# A minibinder for an Enterobacterales helix-turn-helix protein, swap by swap

The target, a helix-turn-helix protein or domain from Enterobacterales: MNDINEKLGLFLRNERILNSLSGAELAEILNISQQQVSRYERGQHNFTVKFLIFYCKALHISLDKLITHVFLSESDIEFNAIYTTKFRAVELENSINNNK

The starting minibinder, 93 residues long: MSLEDIAEELFEIVQEQDEDMKEKVAEKLSEIIEILEEDGNESSSVHEMLIAAEFIRRLILELGIEDEVLIRSARKLIALIRNYLRKVKERNQ

Folding the sequences together gives this model.
Amino acid sequence: MNDINEKLGLFLRNERILNSLSGAELAEILNISQQQVSRYERGQHNFTVKFLIFYCKALHISLDKLITHVFLSESDIEFNAIYTTKFRAVELENSINNNK
Amino acid sequence: MSLEDIAEELFEIVQEQDEDMKEKVAEKLSEIIEILEEDGNESSSVHEMLIAAEFIRRLILELGIEDEVLIRSARKLIALIRNYLRKVKERNQ
Repeated sequence: MNDINEKLGLFLRNERILNSLSGAELAEILNISQQQVSRYERGQHNFTVKFLIFYCKALHISLDKLITHVFLSESDIEFNAIYTTKFRAVELENSINNNK
Repeated sequence: MSLEDIAEELFEIVQEQDEDMKEKVAEKLSEIIEILEEDGNESSSVHEMLIAAEFIRRLILELGIEDEVLIRSARKLIALIRNYLRKVKERNQ
């Protein structure tokens, strides 16, 4: 069972990628190191509520979206499938286009 | 009042869905947060419950939350609390 920091980290990493931001660019916005961004995204730091709100503001994520996608997911398997499948679908589309 | 009692009251509030449901939910979330913080348990289960309770309460009081999201969020939080209490009981056996 994934802990909440791992789920939050993966969600926020996906949102960063959707915003076309590098880890370094997000680090500048959050005023932390790129290494710290990586640790948050891998679930290696506990999020305080205050910092998580700031993180969401940096990525233009509504708190409603965070609740529905992270907290309200039915299981860790379902959460991982949604966020892994989203990335795989994009990769598959790119692979199909590139292999023409 | 125990965490179990508060969770049961929260369940009833969400089932009734009176016009003051959001205010009542916010009050119960404050009680949940207080108990969990006093406990000092730093397990991932307690951390998840604290984050959820704080976020839902902030949405109610400051930012707005749709009734459907509130009801689903409260139901999930109740389930997390019940599961946590079950695990605590199993550890004491």

The site on the target was mostly hydrophobic. Its helices supplied I4, V49, L52, I53, L63, I67 and F71, and its loops added F47 and L72. The binder met this surface with helix 3, whose contacts ran from H47 to L63, and with helix 4, which lay against target F71 and L72.

All structures and binding effects described here were computed, not measured. Each step made one or two swaps in the current lead, meaning the best design up to that point.

## Step 1: H47S + E48S

With H47S + E48S in helix 3, the variant scored below the starting design. Binder H47 had donated or accepted a hydrogen bond at the backbone of target F47, and binder E48 had rested against target I4. Serine is probably too short to do either job well. However, the variant could not be placed reliably on the target, so its contacts were unknown and neither swap could be singled out.

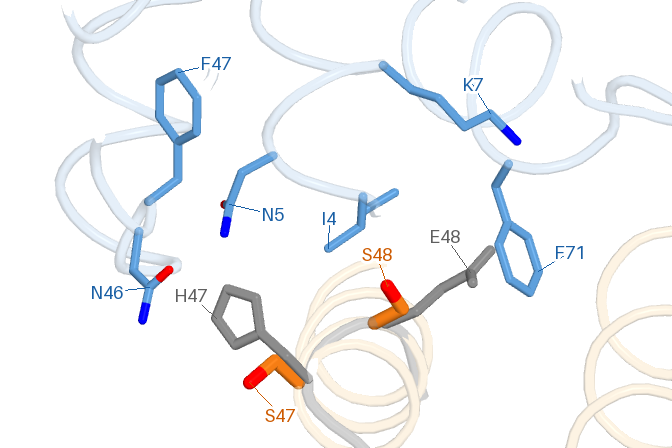
H47S + E48S overlaid on the earlier pose, with old side chains in gray, new ones in orange and target residues, including I4, N5 and F47, in blue. Each close-up shows one of several predicted models, with close polar atoms joined by dashes; the description keeps to bonds found in a majority of the models.

## Step 2: F55A

F55A, in helix 3, outperformed the starting design in silico by a wide margin. The phenylalanine had touched target V49, L52, I53, L66 and I67, whereas alanine met V49, L63 and I67. Meanwhile, binder E48 gained contact with target F71, and binder I51 with target L52.

A large ring can touch many residues and still hold two surfaces apart, so removing it may have let the helix settle more closely. This variant became the current lead.

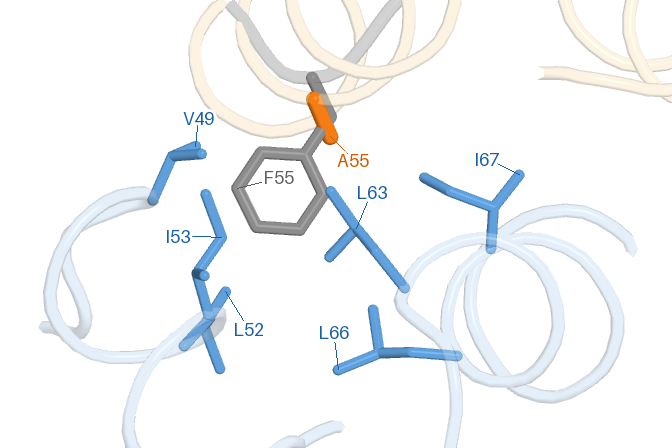
F55A among target V49, L52, I53, L63, L66 and I67.

## Step 3: E68L + R72T

The helix 4 pair E68L + R72T was predicted to be deleterious. Binder E68 had made no lasting contact, but leucine reached target N80 and A81. Threonine kept the arginine's contact with target L72 and added D76, I77 and N80. The binder shifted, separating its I51 from target L52 and its A55 from target V49. The gains at the edge may have come at the expense of the central fit.

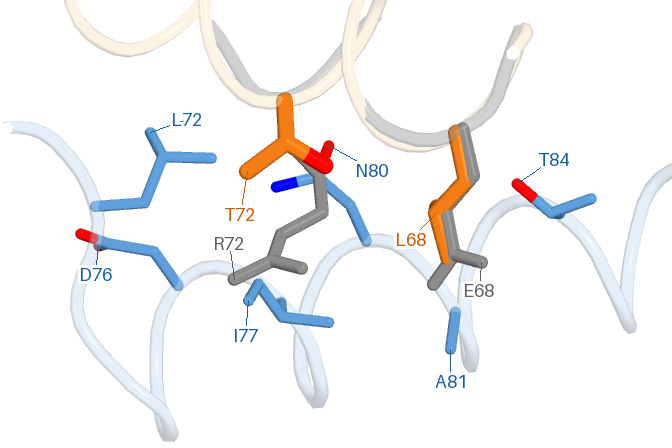
E68L + R72T near target L72, D76, I77, N80 and A81, with the old binder overlaid on the new pose.

## Step 4: E48M + I51L

E48M + I51L, both in helix 3, scored below the current lead. Methionine stayed on target I4 but lost F71, while leucine kept target T48 and L52 and traded F47 for I4 and V49. Binder H47 also lost its hydrogen bond to the target backbone. Leucine branches farther out than isoleucine, which might have disturbed the local fit, though its effect was not separable from the methionine's.

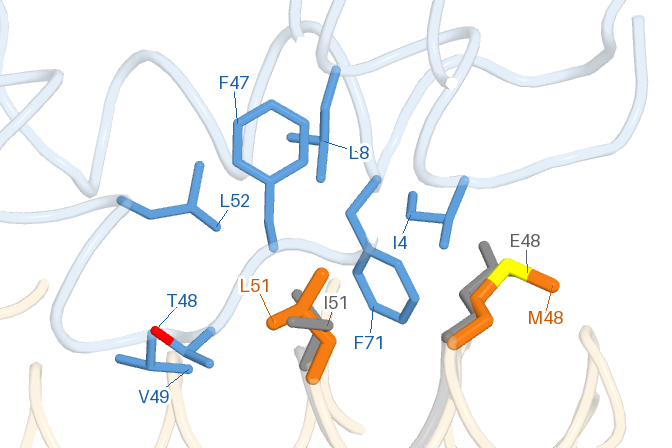
E48M + I51L beside target I4, F47, T48, V49, L52 and F71.

## Step 5: K76I

In helix 4, K76I underperformed the current lead severely in silico. The lysine had lain along target F71 and L72 and hydrogen-bonded to the F71 backbone. Isoleucine, which has no polar tip, touched target I67 instead. The binder moved, and its H47 lost hydrogen bonds to target N5 and F47, suggesting that the lysine had helped to position more than its own helix.

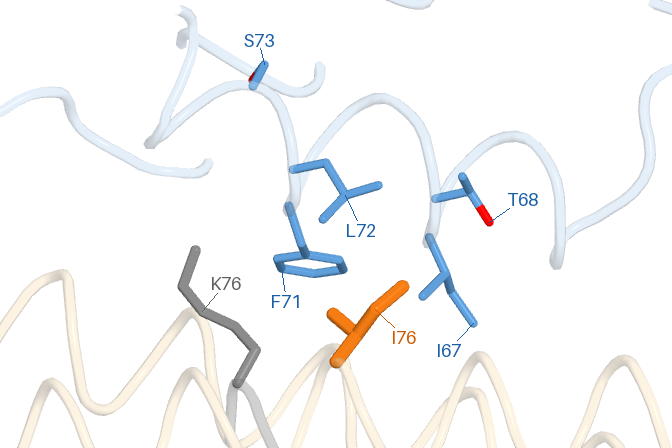
K76I with target I67, F71 and L72.

## Step 6: H47N

H47N was predicted to be strongly deleterious. From helix 3, the histidine had contacted target I4 and N46 while hydrogen-bonding to N5 and the backbone of F47. Asparagine only grazed these residues. Its amide can form hydrogen bonds too, so the missing ingredients were probably the reach and flat surface of the histidine ring.

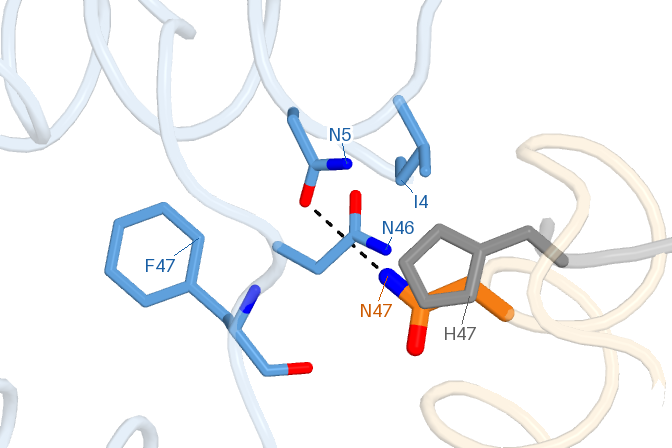
H47N facing target I4, N5, N46 and F47.

## Step 7: E54W

The helix 3 swap E54W scored far below the current lead. Glutamate and tryptophan both leaned on target V49, so the larger side chain found no new partner. The binder shifted, picking up contacts with target L63 and T68 while its A55 parted from target V49. The bulky ring may have displaced the helix, or the lost charge may have mattered.

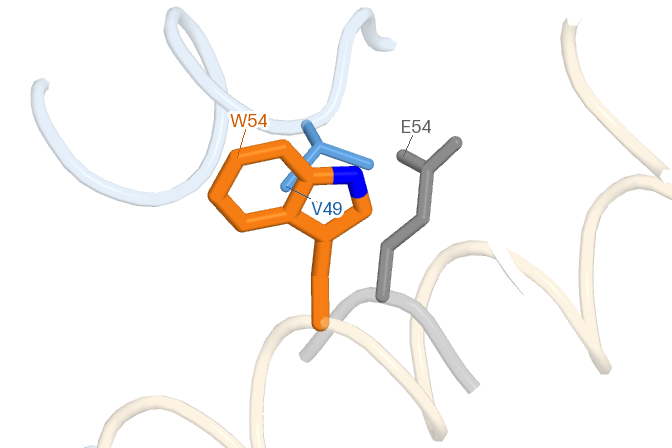
E54W next to target V49.

## Step 8: R58K

R58K, farther along helix 3, was predicted to be neutral. Lysine lay against target I53 just as arginine had. Both carry a positive charge on a long hydrocarbon stem, and the stem is presumably what suited the nonpolar isoleucine. The swap was not carried forward.

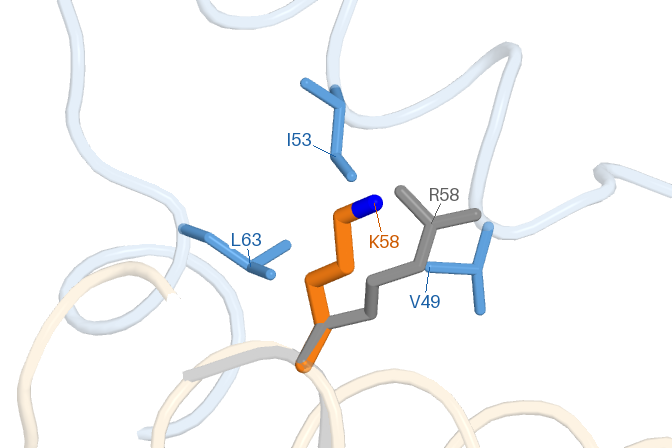
R58K with target V49, I53 and L63.

## Step 9: E48L

On its own, E48L greatly underperformed the current lead in silico. Leucine touched target I4 and F71, as glutamate had, yet the binder changed position. Its F11, R75 and I78 met target Y83, while its A55 left target V49 and its L63 left target L63. The unchanged partners at position 48 did not explain the loss, but they showed that hydrophobic neighbours need not call for a hydrophobic replacement.

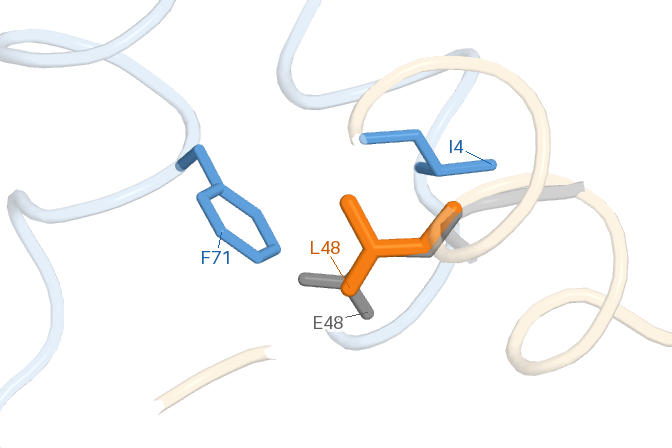
E48L beside target I4 and F71, with the old binder overlaid on the new pose.

## Step 10: S44K + S73Y

Together, S44K + S73Y scored far below the current lead. In helix 3, lysine settled against target D3, which serine had only brushed. In helix 4, tyrosine gave up the serine's contact with target F71 for I67 and L72, and hydrogen-bonded to target D64 and T68.

The pose changed, and binder K76 and L80 also lost hold of target F71. That loss may have outweighed the new hydrogen bonds, although neither swap was tested alone.

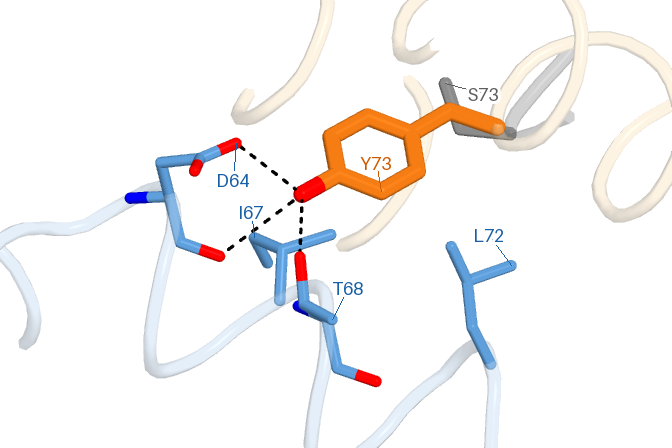
S73Y among target D64, I67, T68 and L72, with the old binder overlaid on the new pose.

## Step 11: I51V + R72L

I51V + R72L was predicted to be highly deleterious. Binder I51 had touched target F47, T48 and L52, but the shorter valine met only V49. The new leucine in helix 4 kept target L72 and added N80. Binder H47 lost target I4, and binder E48 lost target F71. Valine may have underfilled its space, though removing the arginine could also have been responsible.

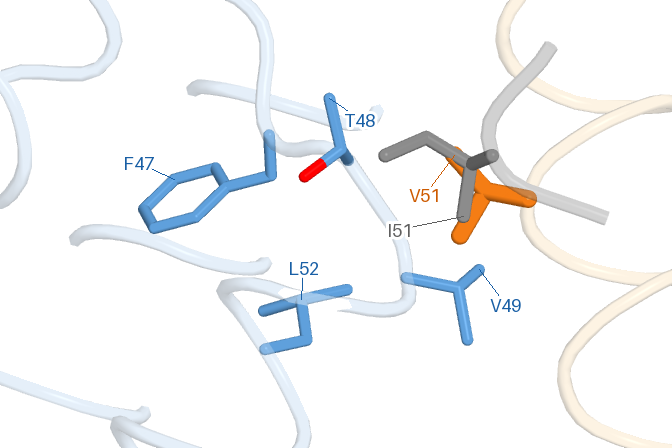
I51V against target F47, T48, V49 and L52.

## Step 12: A55Y

A55Y underperformed the current lead by a large margin in silico. Tyrosine retained the alanine's contacts with target V49, L63 and I67 and added I53, L66 and F71. The binder shifted, however, and its L80 came off target F71. As with the original phenylalanine, a ring seemed to need more room than this part of the site offered.

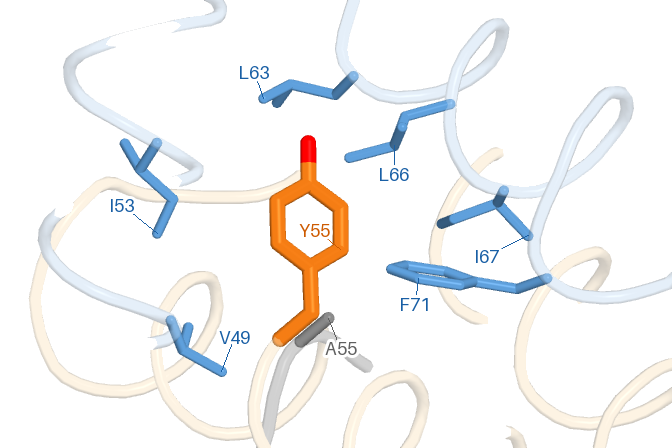
A55Y among target V49, I53, L63, L66, I67 and F71.

## Step 13: R72G

With R72G in helix 4, the design scored far below the current lead. Arginine had rested on target L72, which glycine hardly reached. As in step 11, binder H47 and E48 lost target I4 and F71, respectively. All the variants lacking this arginine fared worse, suggesting that its length or charge was useful. Glycine may also have made the helix less stable.

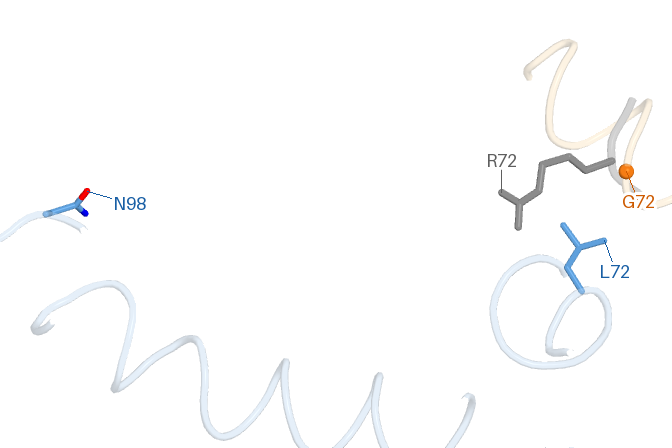
R72G with target L72 and N98.

## Step 14: R58M

R58M scored about level with the current lead and was not kept. Methionine preserved the contact with target I53 despite having no charge. Taken with R58K, this suggested that the position needed nonpolar surface against I53 and that a positive tip was optional.

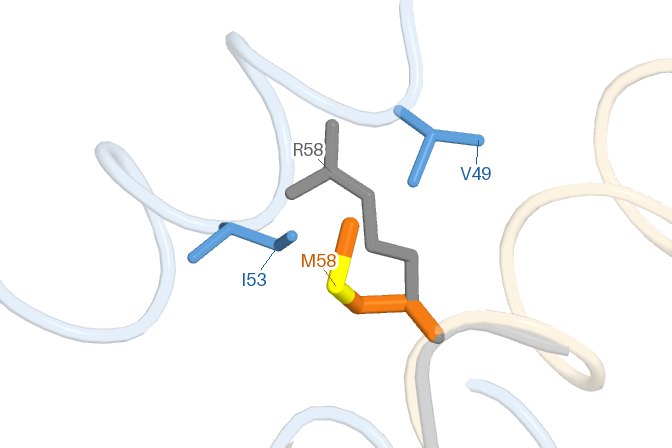
R58M beside target V49 and I53.

## Step 15: S73R

The helix 4 swap S73R was predicted to be severely deleterious. Serine had sat against target F71, and the arginine variant gave no trustworthy arrangement from which to read new contacts. One plausible cause was the cost of burying a long, charged side chain near hydrophobic target I67, F71 and L72.

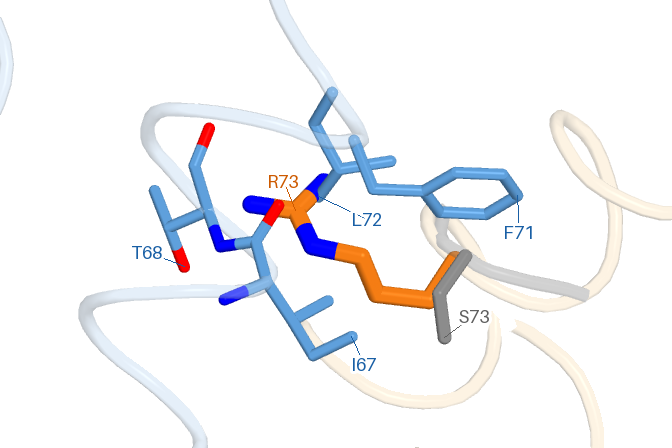
S73R overlaid on the earlier pose, near target I67, T68, F71 and L72.

## Step 16: A55L + S73A

In silico, A55L + S73A heavily underperformed the current lead. Leucine touched target V49 and I67 but not L63, while alanine at binder position 73 lost target F71 and only skimmed I67 and L72. Along helix 3, H47 lost its backbone hydrogen bond, I51 left target L52, and L59 left target D64. Crowding at position 55 would fit the results with aromatic rings, but S73A may have contributed.

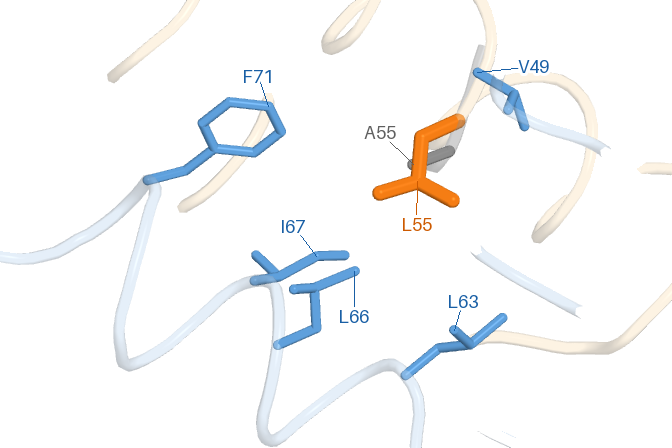
A55L with target V49, L63, L66, I67 and F71.

## Step 17: L59E

L59E, in helix 3, scored far below the current lead. Leucine had contacted target L63 and D64, and the variant's placement was too uncertain to interpret. In the old pose, glutamate would have brought a negative charge up to a hydrophobic residue and an acidic one, which was likely unfavorable in both respects.

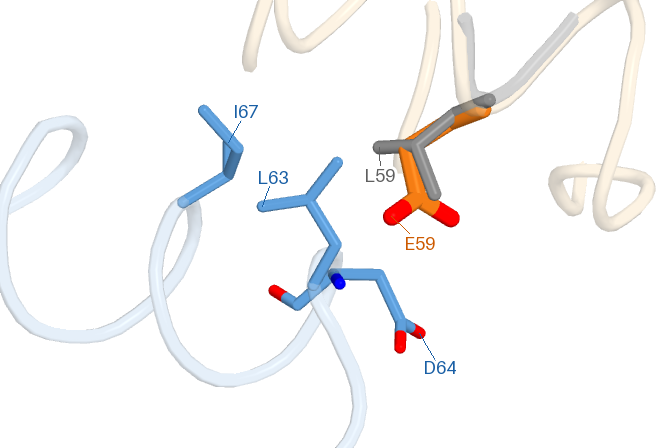
L59E overlaid on the earlier pose, beside target L63, D64 and I67.

## Step 18: E54H

E54H was predicted to be strongly deleterious. Histidine kept the glutamate's contact with target V49, but binder H47 lost its hydrogen bond to target N5, binder I51 left target L52, and binder A55 left target V49. Tryptophan had broken that A55 contact too. Either a ring fitted poorly here or the negative charge helped; the contacts did not distinguish the two.

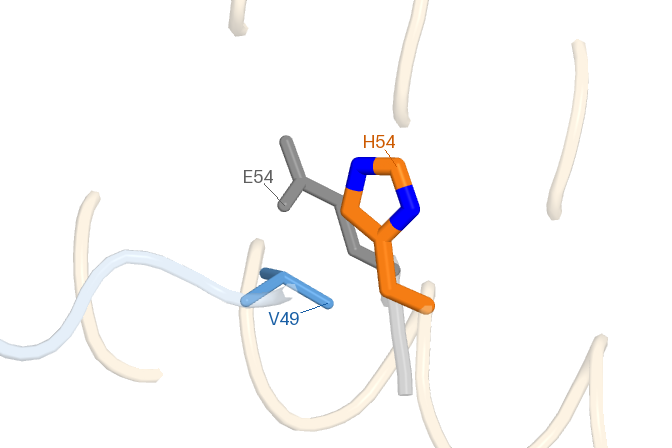
E54H next to target V49.

## Step 19: R58I + S73M

R58I + S73M outperformed the current lead in silico and replaced it. Isoleucine maintained the helix 3 contact with target I53. In helix 4, methionine kept target F71 and extended to I67 and L72. Binder I51 gained target V49 and F71, although binder K76 lost its hydrogen bond to F71 and binder L80 lost touch with that residue.

A flexible, nonpolar methionine may have suited this patch better than a rigid tyrosine or a charged arginine. Neither swap was tested alone, however, so the gain belonged to the pair.

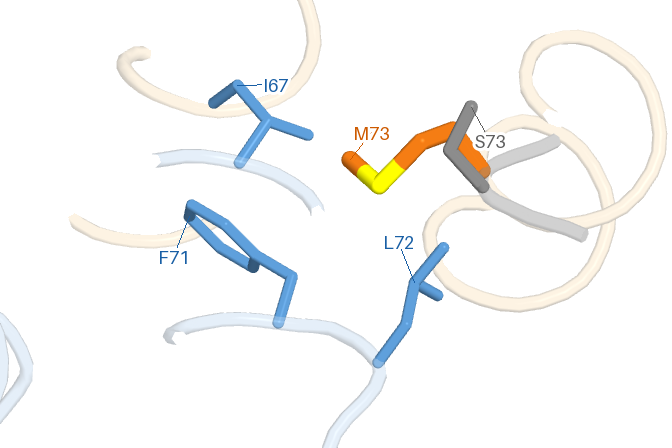
S73M against target I67, F71 and L72.

## The final design and what the target wants

The best design overall carried F55A + R58I + S73M and scored far above the start.

Its sequence: MSLEDIAEELFEIVQEQDEDMKEKVAEKLSEIIEILEEDGNESSSVHEMLIAAEAIRILILELGIEDEVLIRMARKLIALIRNYLRKVKERNQ

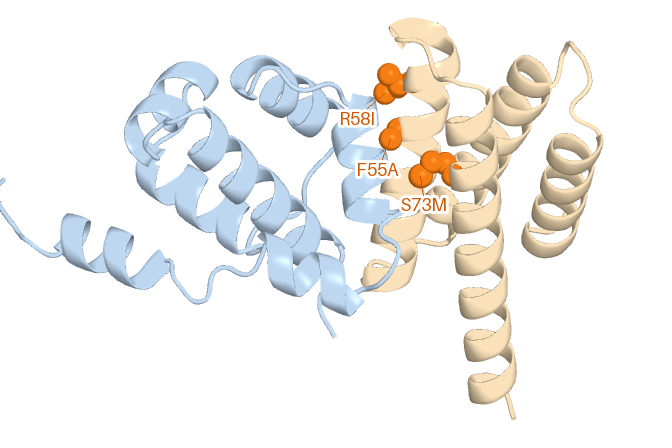
The final complex, with the target in pale blue, the binder in pale orange and the side chains changed by F55A + R58I + S73M as orange spheres.

The predictions favored a close fit of binder helix 3 against the hydrophobic site, with a small residue at position 55 facing target V49 and I67. Histidine was preferred at binder position 47, where it hydrogen-bonded to target N5 and the F47 backbone. The best design also retained nonpolar I51 and L59, against target L52 and L63 respectively, and glutamates at binder positions 48 and 54. Position 58 was tolerant, accepting charged or uncharged side chains that lay against target I53.

On binder helix 4, the predictions favored arginine at 72 beside target L72 and, in combination with I58, methionine at 73 across target I67, F71 and L72. Lysine was much preferred to isoleucine at binder position 76, although its hydrogen bond did not persist in the final design.

The changes to avoid, by these predictions, were bulk at binder position 55, rings at 54, shorter side chains at 47, leucine at 48, glycine at 72, and charge at 59 or 73. New contacts at the rim generally did not pay when helix 3 lost its fit around target F47, V49 and L52.